Minibinder variants against a DinB-like protein

The target is a DinB-like domain-containing protein from Bacteroidota, shown as what may be a single domain: MKNIHDPVVREQLIERIEQLDGDKKAQWGKMTVFQMLRHNNYWNGWILGTEDHTYKQAFLGKIFGKTALKRTIKDEKPFDRNIPTPQQFKVKELYGDLEAEKAKWISLIHHYGNYSNPNFVHGFFGKMTKEQIGILVYKHTDHHLRQFGV

Its site combines a helical stretch rich in phenylalanine, leucine and isoleucine with neighbouring loops and several basic side chains. The starting binder has 93 residues: QEFREYSPKELKEMREEVKNDKKNLDSLLEDVPFKSPFLSADEMREKVKQEILKIQNQILFYFEDPSEENQKIIFELNKKLYKIYKKYKLYFI

Structure prediction before any mutation:
Amino acid sequence: MKNIHDPVVREQLIERIEQLDGDKKAQWGKMTVFQMLRHNNYWNGWILGTEDHTYKQAFLGKIFGKTALKRTIKDEKPFDRNIPTPQQFKVKELYGDLEAEKAKWISLIHHYGNYSNPNFVHGFFGKMTKEQIGILVYKHTDHHLRQFGV
Amino acid sequence: QEFREYSPKELKEMREEVKNDKKNLDSLLEDVPFKSPFLSADEMREKVKQEILKIQNQILFYFEDPSEENQKIIFELNKKLYKIYKKYKLYFI
Repeated sequence: MKNIHDPVVREQLIERIEQLDGDKKAQWGKMTVFQMLRHNNYWNGWILGTEDHTYKQAFLGKIFGKTALKRTIKDEKPFDRNIPTPQQFKVKELYGDLEAEKAKWISLIHHYGNYSNPNFVHGFFGKMTKEQIGILVYKHTDHHLRQFGV
Repeated sequence: QEFREYSPKELKEMREEVKNDKKNLDSLLEDVPFKSPFLSADEMREKVKQEILKIQNQILFYFEDPSEENQKIIFELNKKLYKIYKKYKLYFI
């Protein structure tokens, strides 16, 4: 399965990110391209631990998180188009510096080449292996790139 | 997912978390694209909200006396809640 820890996979995702510009429109949902870029920067910063984070798993996730994770990463099938964005990762601003957000996203993707955040706890899935993180990050990135036609 | 009995510390933390989830329920459902052949998106959102609240209130009721028997009931109520969360993909990403 494709995994963000693979340098070939990162290179392919970066090439797709580089195709994004201000003229791209979401094929589904209400995000602007700026909102999608910044959302991914928030989300990857959370997984990578780029700032001090307090990781807390939801109660329902403590019971069902492992089962939900297995189902989410069992194959390379793209995520459902109707996946809502958790409030933690919502972006209020409609517009901003696209090239700065693109550059930041590419920089964060490179950091997965030496992933180390042993404290990470996903808000629903809980503790995850490096391999599971790598698959989830690929699928999340691929989902949003598809959302914008790249 | 198999039932296990929880420690008093775990039970206290779980109860507080359910209270917090209840308080944040509107935010959780805000952007869910509900669809129904019979109801509007807003009507569906309200219907799903009330269904979740009912289960959360039942869970909180049984947390007041968390015997092993009542913890098993809480577990079954959480299975119902998980089915709703799974259907609408809440908290999964």

All structures and outcomes here are computed predictions, and none has been tested experimentally. Each variant mutates the binder and is compared with the incumbent, the best design so far.

Tyr82Phe removes the hydroxyl from a helix 3 residue lying against target Leu60, Phe64, Ala68 and Phe124. In the model it appears to have no effect on binding. Phenylalanine keeps all four partners, which suggests that the hydroxyl adds little.

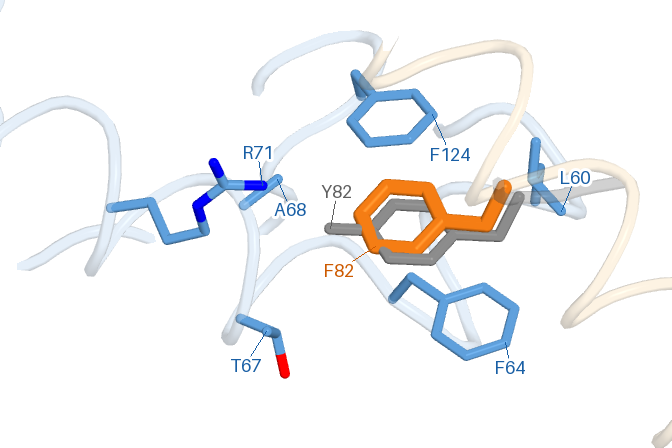
Tyr82Phe, with the old side chain gray, the new one orange, and target residues including Leu60, Phe64 and Phe124 blue. In every panel, a dashed line is a polar contact in that particular model; the text counts only contacts that most of the models share.

Glu17Ile replaces a helix 1 glutamate that touches target Ala58 and Phe59 and hydrogen bonds to the latter's backbone. The variant is expected to lose affinity. Isoleucine meets target Phe59 and Lys62, but its side chain has neither charge nor hydrogen-bonding groups, probably a poor trade beside a lysine.

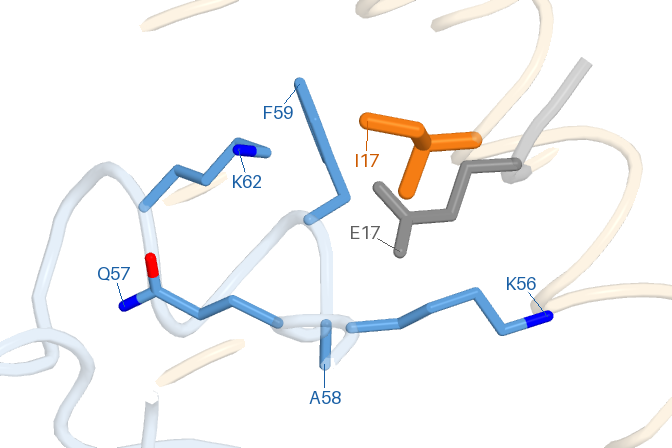
Glu17Ile with target Ala58, Phe59 and Lys62.

Ile93Ala shortens the binder's last residue, which rests on target Phe79 and Ile83. The variant keeps its predicted affinity. Alanine only grazes target Trp43, Pro86 and His122, so the original packing seems dispensable.

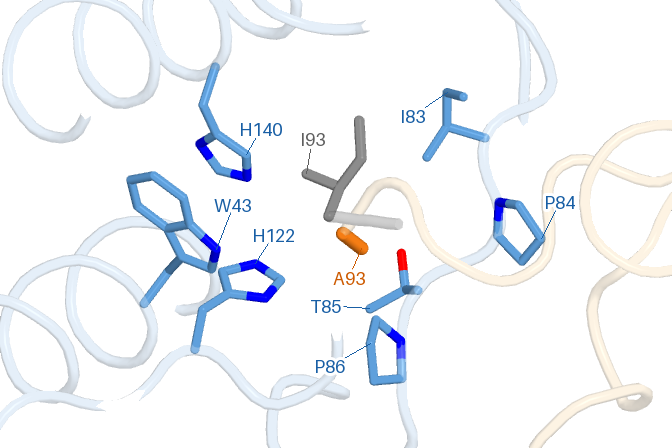
Ile93Ala with target Trp43, Ile83, Pro86 and His122.

Ile93Leu moves the branch point of the same side chain, next to target Phe79 and Ile83. When introduced into this binder, it has no computed effect on binding. Leucine retains both contacts and adds target His140, without evident benefit.

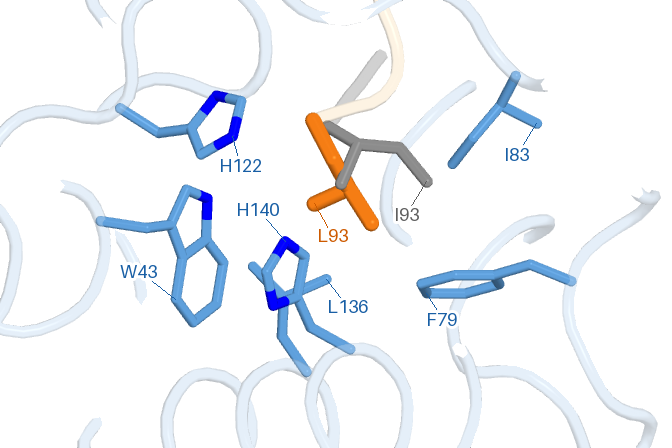
Ile93Leu with target Phe79, Ile83 and His140.

Tyr85Thr replaces a helix 3 ring that leans on target Leu60. It appears to impair modelled binding. Threonine hardly reaches that leucine, and binder Asn78 loses contact with target Phe59. Reduced packing is a likely cause, and a beta-branched residue may also suit the helix less well.

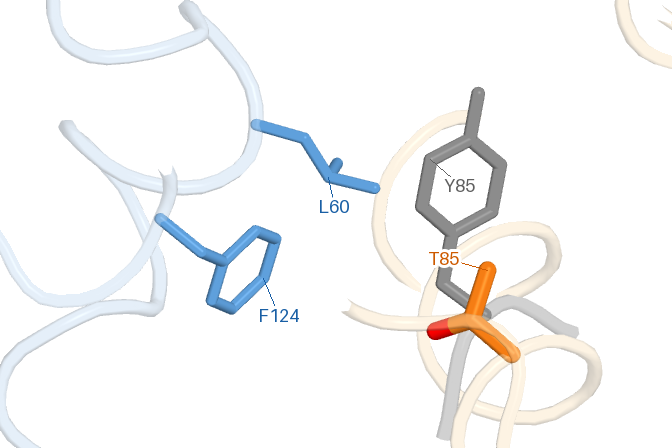
Tyr85Thr with target Leu60 and Phe124.

Gln1Tyr changes the binder's first residue, which touches target Phe64 and hydrogen bonds to target Thr67. The variant is expected to keep the incumbent's affinity. Tyrosine lies against both without the hydrogen bond, suggesting that the bond is not essential.

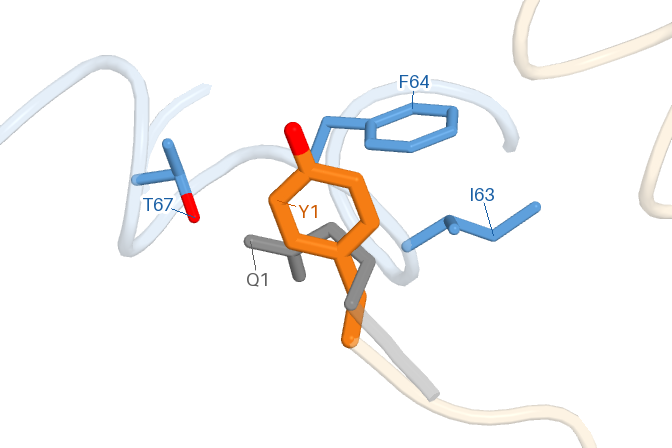
Gln1Tyr with target Ile63, Phe64 and Thr67.

Lys79Met removes a charge from helix 3 where it meets target Phe64. Predicted affinity stays about the same. Methionine contacts the same ring, probably much as the hydrocarbon part of lysine does.

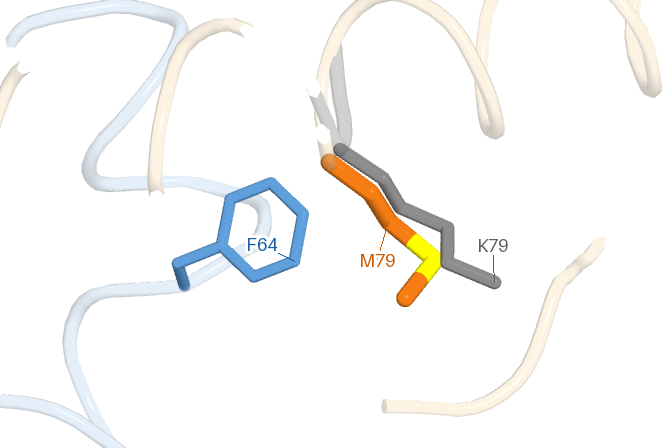
Lys79Met with target Phe64.

Ile93Gln puts a polar amide in place of the terminal side chain that sits on target Phe79 and Ile83. In this binder it has no predicted effect on binding. Glutamine settles against target Pro86 instead, another sign of a tolerant position. The starting design is still the incumbent.

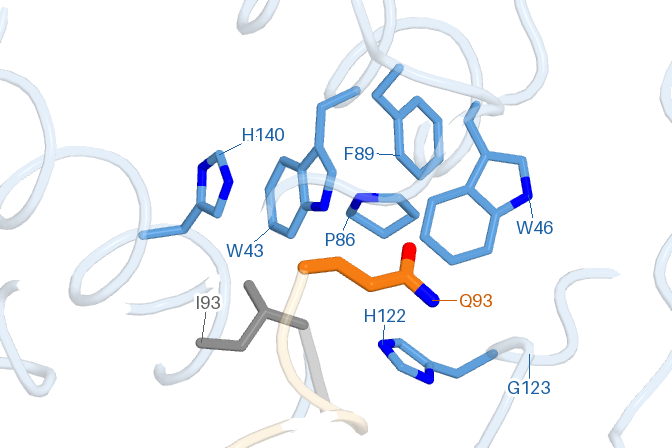
Ile93Gln with target Trp43, Pro86 and His122.

Phe92Pro alters a residue in the binder's terminal loop that only brushes target His122, Phe124 and Phe125. It appears to improve binding in the model and is carried forward. Proline fits against target Pro86 and Phe124. Because its ring restricts the backbone, it may also hold the tail in a shape suited to the site.

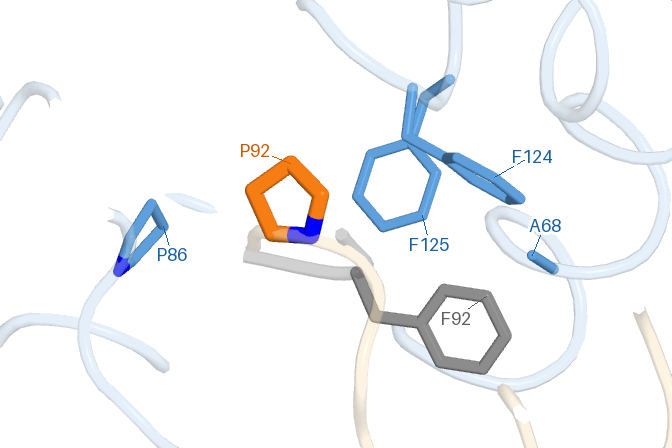
Phe92Pro with target Pro86, Phe124 and Phe125.

Glu17Ala truncates the glutamate that, in the new incumbent, touches target Phe59 and bonds to its backbone. The variant is predicted to lose affinity. Alanine contacts target Phe59 and Lys62, and binder Asp21 takes up the backbone bond, but binder Tyr82 and Pro92 leave target Phe124. As with isoleucine, the missing carboxylate may be responsible.

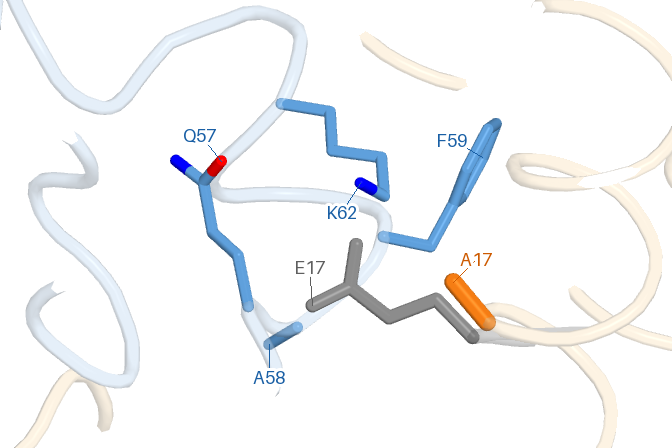
Glu17Ala with target Ala58, Phe59 and Lys62, the old binder overlaid on the new pose.

Tyr82Lys puts a charged chain where the ring meets target Phe64, Ala68 and Phe124. The variant loses a great deal of predicted affinity. Lysine keeps only target Phe64, and binder Phe75 parts from target Ile63. The likely cost is lost ring packing together with a charge placed in a hydrophobic patch.

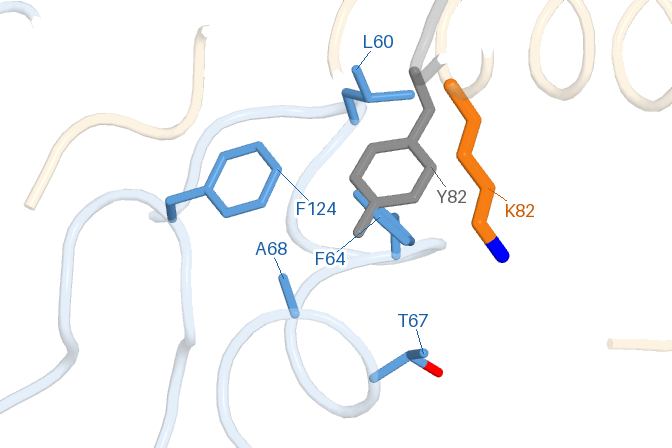
Tyr82Lys with target Phe64, Ala68 and Phe124.

Tyr82Met swaps that same ring, on target Phe64, Ala68 and Phe124, for a flexible nonpolar chain. When introduced, it impairs computed binding, though less than lysine does. Methionine reaches both phenylalanines but not the alanine. Hydrophobicity alone seems insufficient, since only the aromatic substitute matches tyrosine.

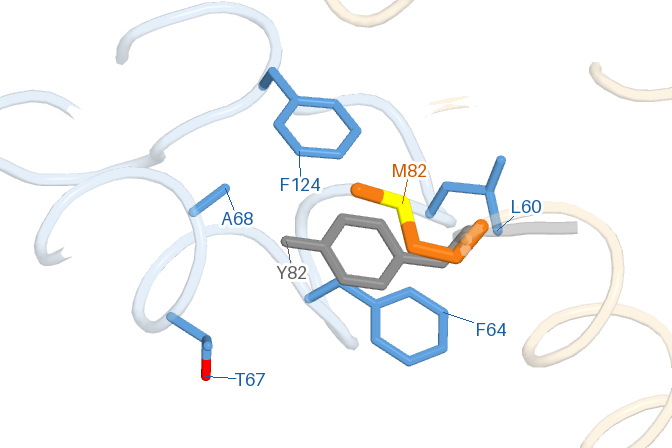
Tyr82Met with target Phe64, Ala68 and Phe124.

Lys86Leu replaces a helix 3 lysine that lies against target Arg71, another positive residue. It appears to weaken predicted binding. Leucine still touches the arginine, while the salt bridge from binder Asp31 to target Lys90 disappears. Removing a like charge would ordinarily help, and the local contacts do not explain the result.

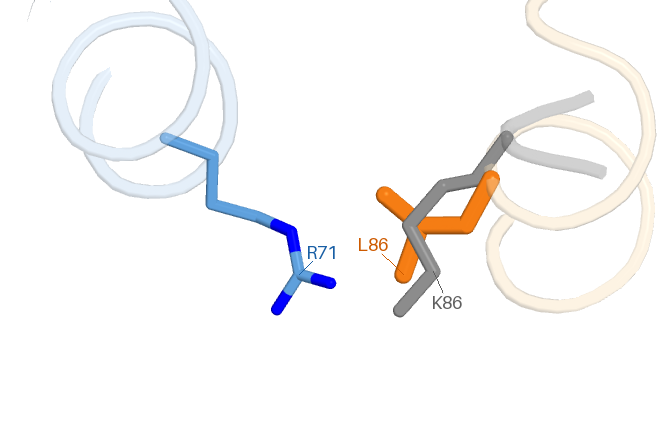
Lys86Leu with target Arg71.

Tyr91Ile changes a terminal loop residue in contact with target Ala68, Phe124 and Phe125. The variant is expected to gain affinity and becomes the incumbent, with Phe92Pro retained. Isoleucine keeps target Ala68 and Phe124. Elsewhere, binder Ser27 bonds to target Gln87, binder Glu30 pairs with target Lys90, and binder Phe63 reaches target Phe59, although binder Glu17 loses its hydrogen bond. The smaller side chain may let the whole binder seat better.

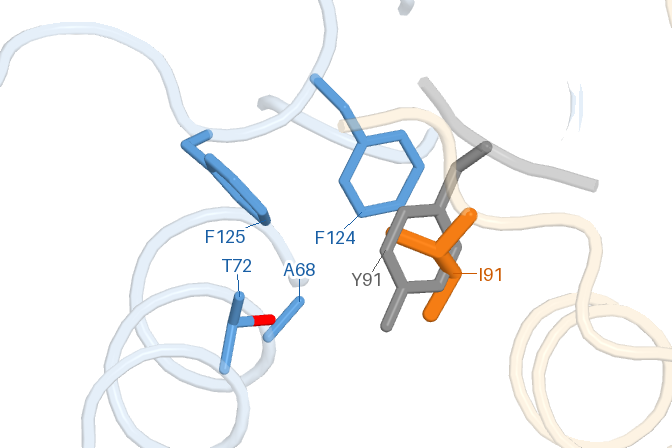
Tyr91Ile with target Ala68, Phe124 and Phe125.

Asn78Ala trims a helix 3 residue set among target Phe59, Leu60 and Ile63. The variant gains predicted affinity by a large margin and is the new incumbent. Alanine touches only target Phe59, but binder Met14 now meets target Ile63 and binder Ile59 meets target Phe59. Burying an amide among nonpolar groups is costly, so alanine probably relieves that penalty and lets its neighbours close in. It also favors helical structure.

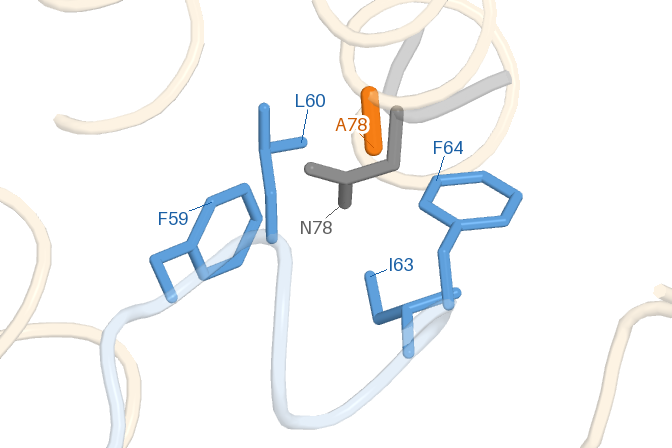
Asn78Ala with target Phe59, Leu60 and Ile63.

Gln1Met makes the first residue, now resting on target Ile63 and Phe64, nonpolar. In this binder it leaves modelled binding essentially unchanged. Methionine has the same partners, and as with tyrosine, a probably mobile chain end seems to matter little.

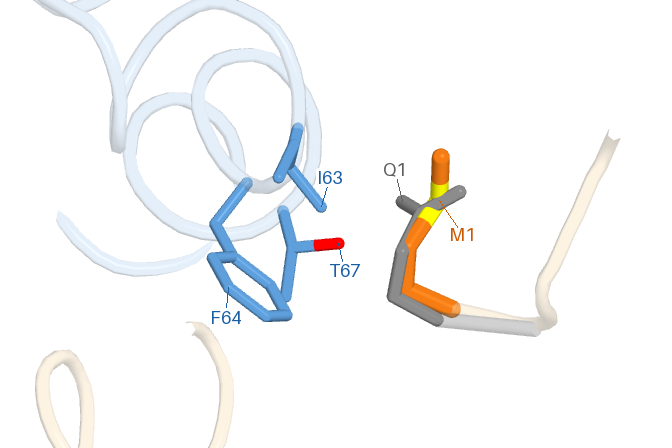
Gln1Met with target Ile63, Phe64 and Thr67.

Glu17Asp shortens the acidic side chain that now lies along target Lys56, Gln57, Phe59 and Lys62. It appears to have no effect on predicted binding. Aspartate keeps the last two contacts and forms a salt bridge with target Lys62, as does binder Glu13. Charge may matter more than length here, although the nonpolar substitutes were tried in earlier incumbents.

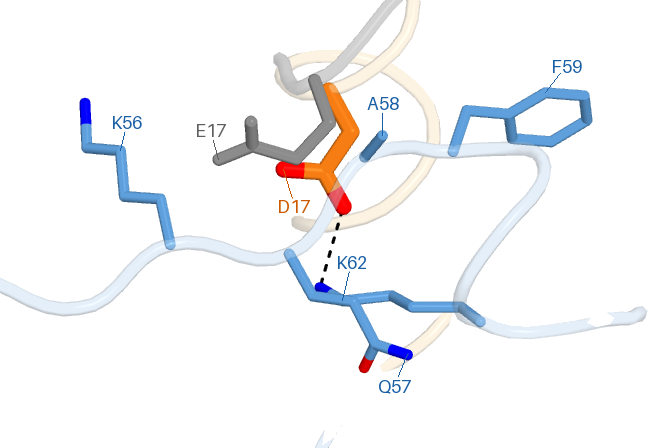
Glu17Asp with target Lys56, Gln57, Phe59 and Lys62.

Ser27Asp replaces a helix 1 serine that hydrogen bonds to target Gln87 and, through its backbone, to target Lys90. The variant is expected to match the incumbent's affinity and is not carried forward. Aspartate makes only glancing contact with either, which suggests that these bonds contribute little overall.

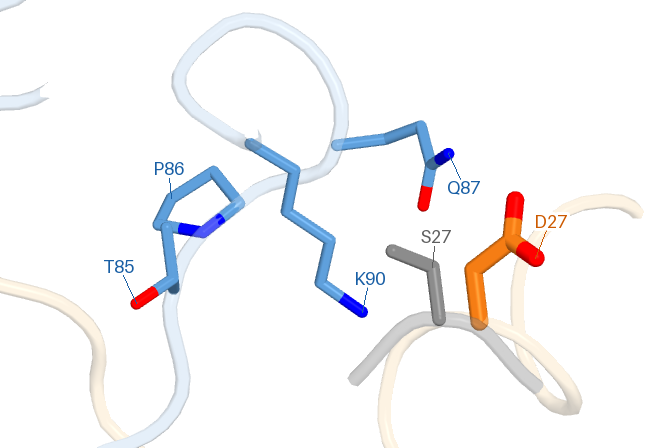
Ser27Asp with target Gln87 and Lys90.

The best design is Asn78Ala + Tyr91Ile + Phe92Pro, which ranks far above the start and has a confidently predicted interface: QEFREYSPKELKEMREEVKNDKKNLDSLLEDVPFKSPFLSADEMREKVKQEILKIQNQILFYFEDPSEENQKIIFELAKKLYKIYKKYKLIPI

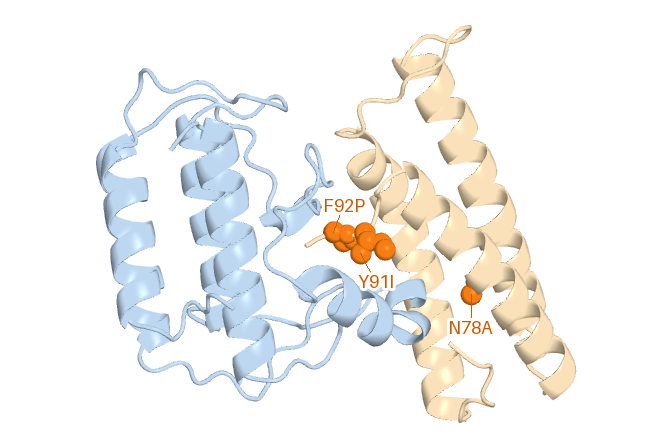
The final complex, with the target pale blue, the binder pale orange and side chains that differ from the start as orange spheres.

The predictions favor a binder that covers target Phe59, Leu60, Ile63, Phe64 and Phe124 with closely fitting nonpolar groups. On binder helix 3, that means a small alanine at position 78, an aromatic ring at 82 and tyrosine over threonine at 85. In the binder's tail they favor isoleucine at 91 and proline at 92, and on helix 1 an acidic residue at 17, near target Lys62. Binder positions 1, 27, 79 and 93 tolerate the substitutions tried. The predictions count against an amide at 78, a nonpolar residue at 17, leucine in place of lysine at 86, and a flexible chain at 82, above all a positively charged one.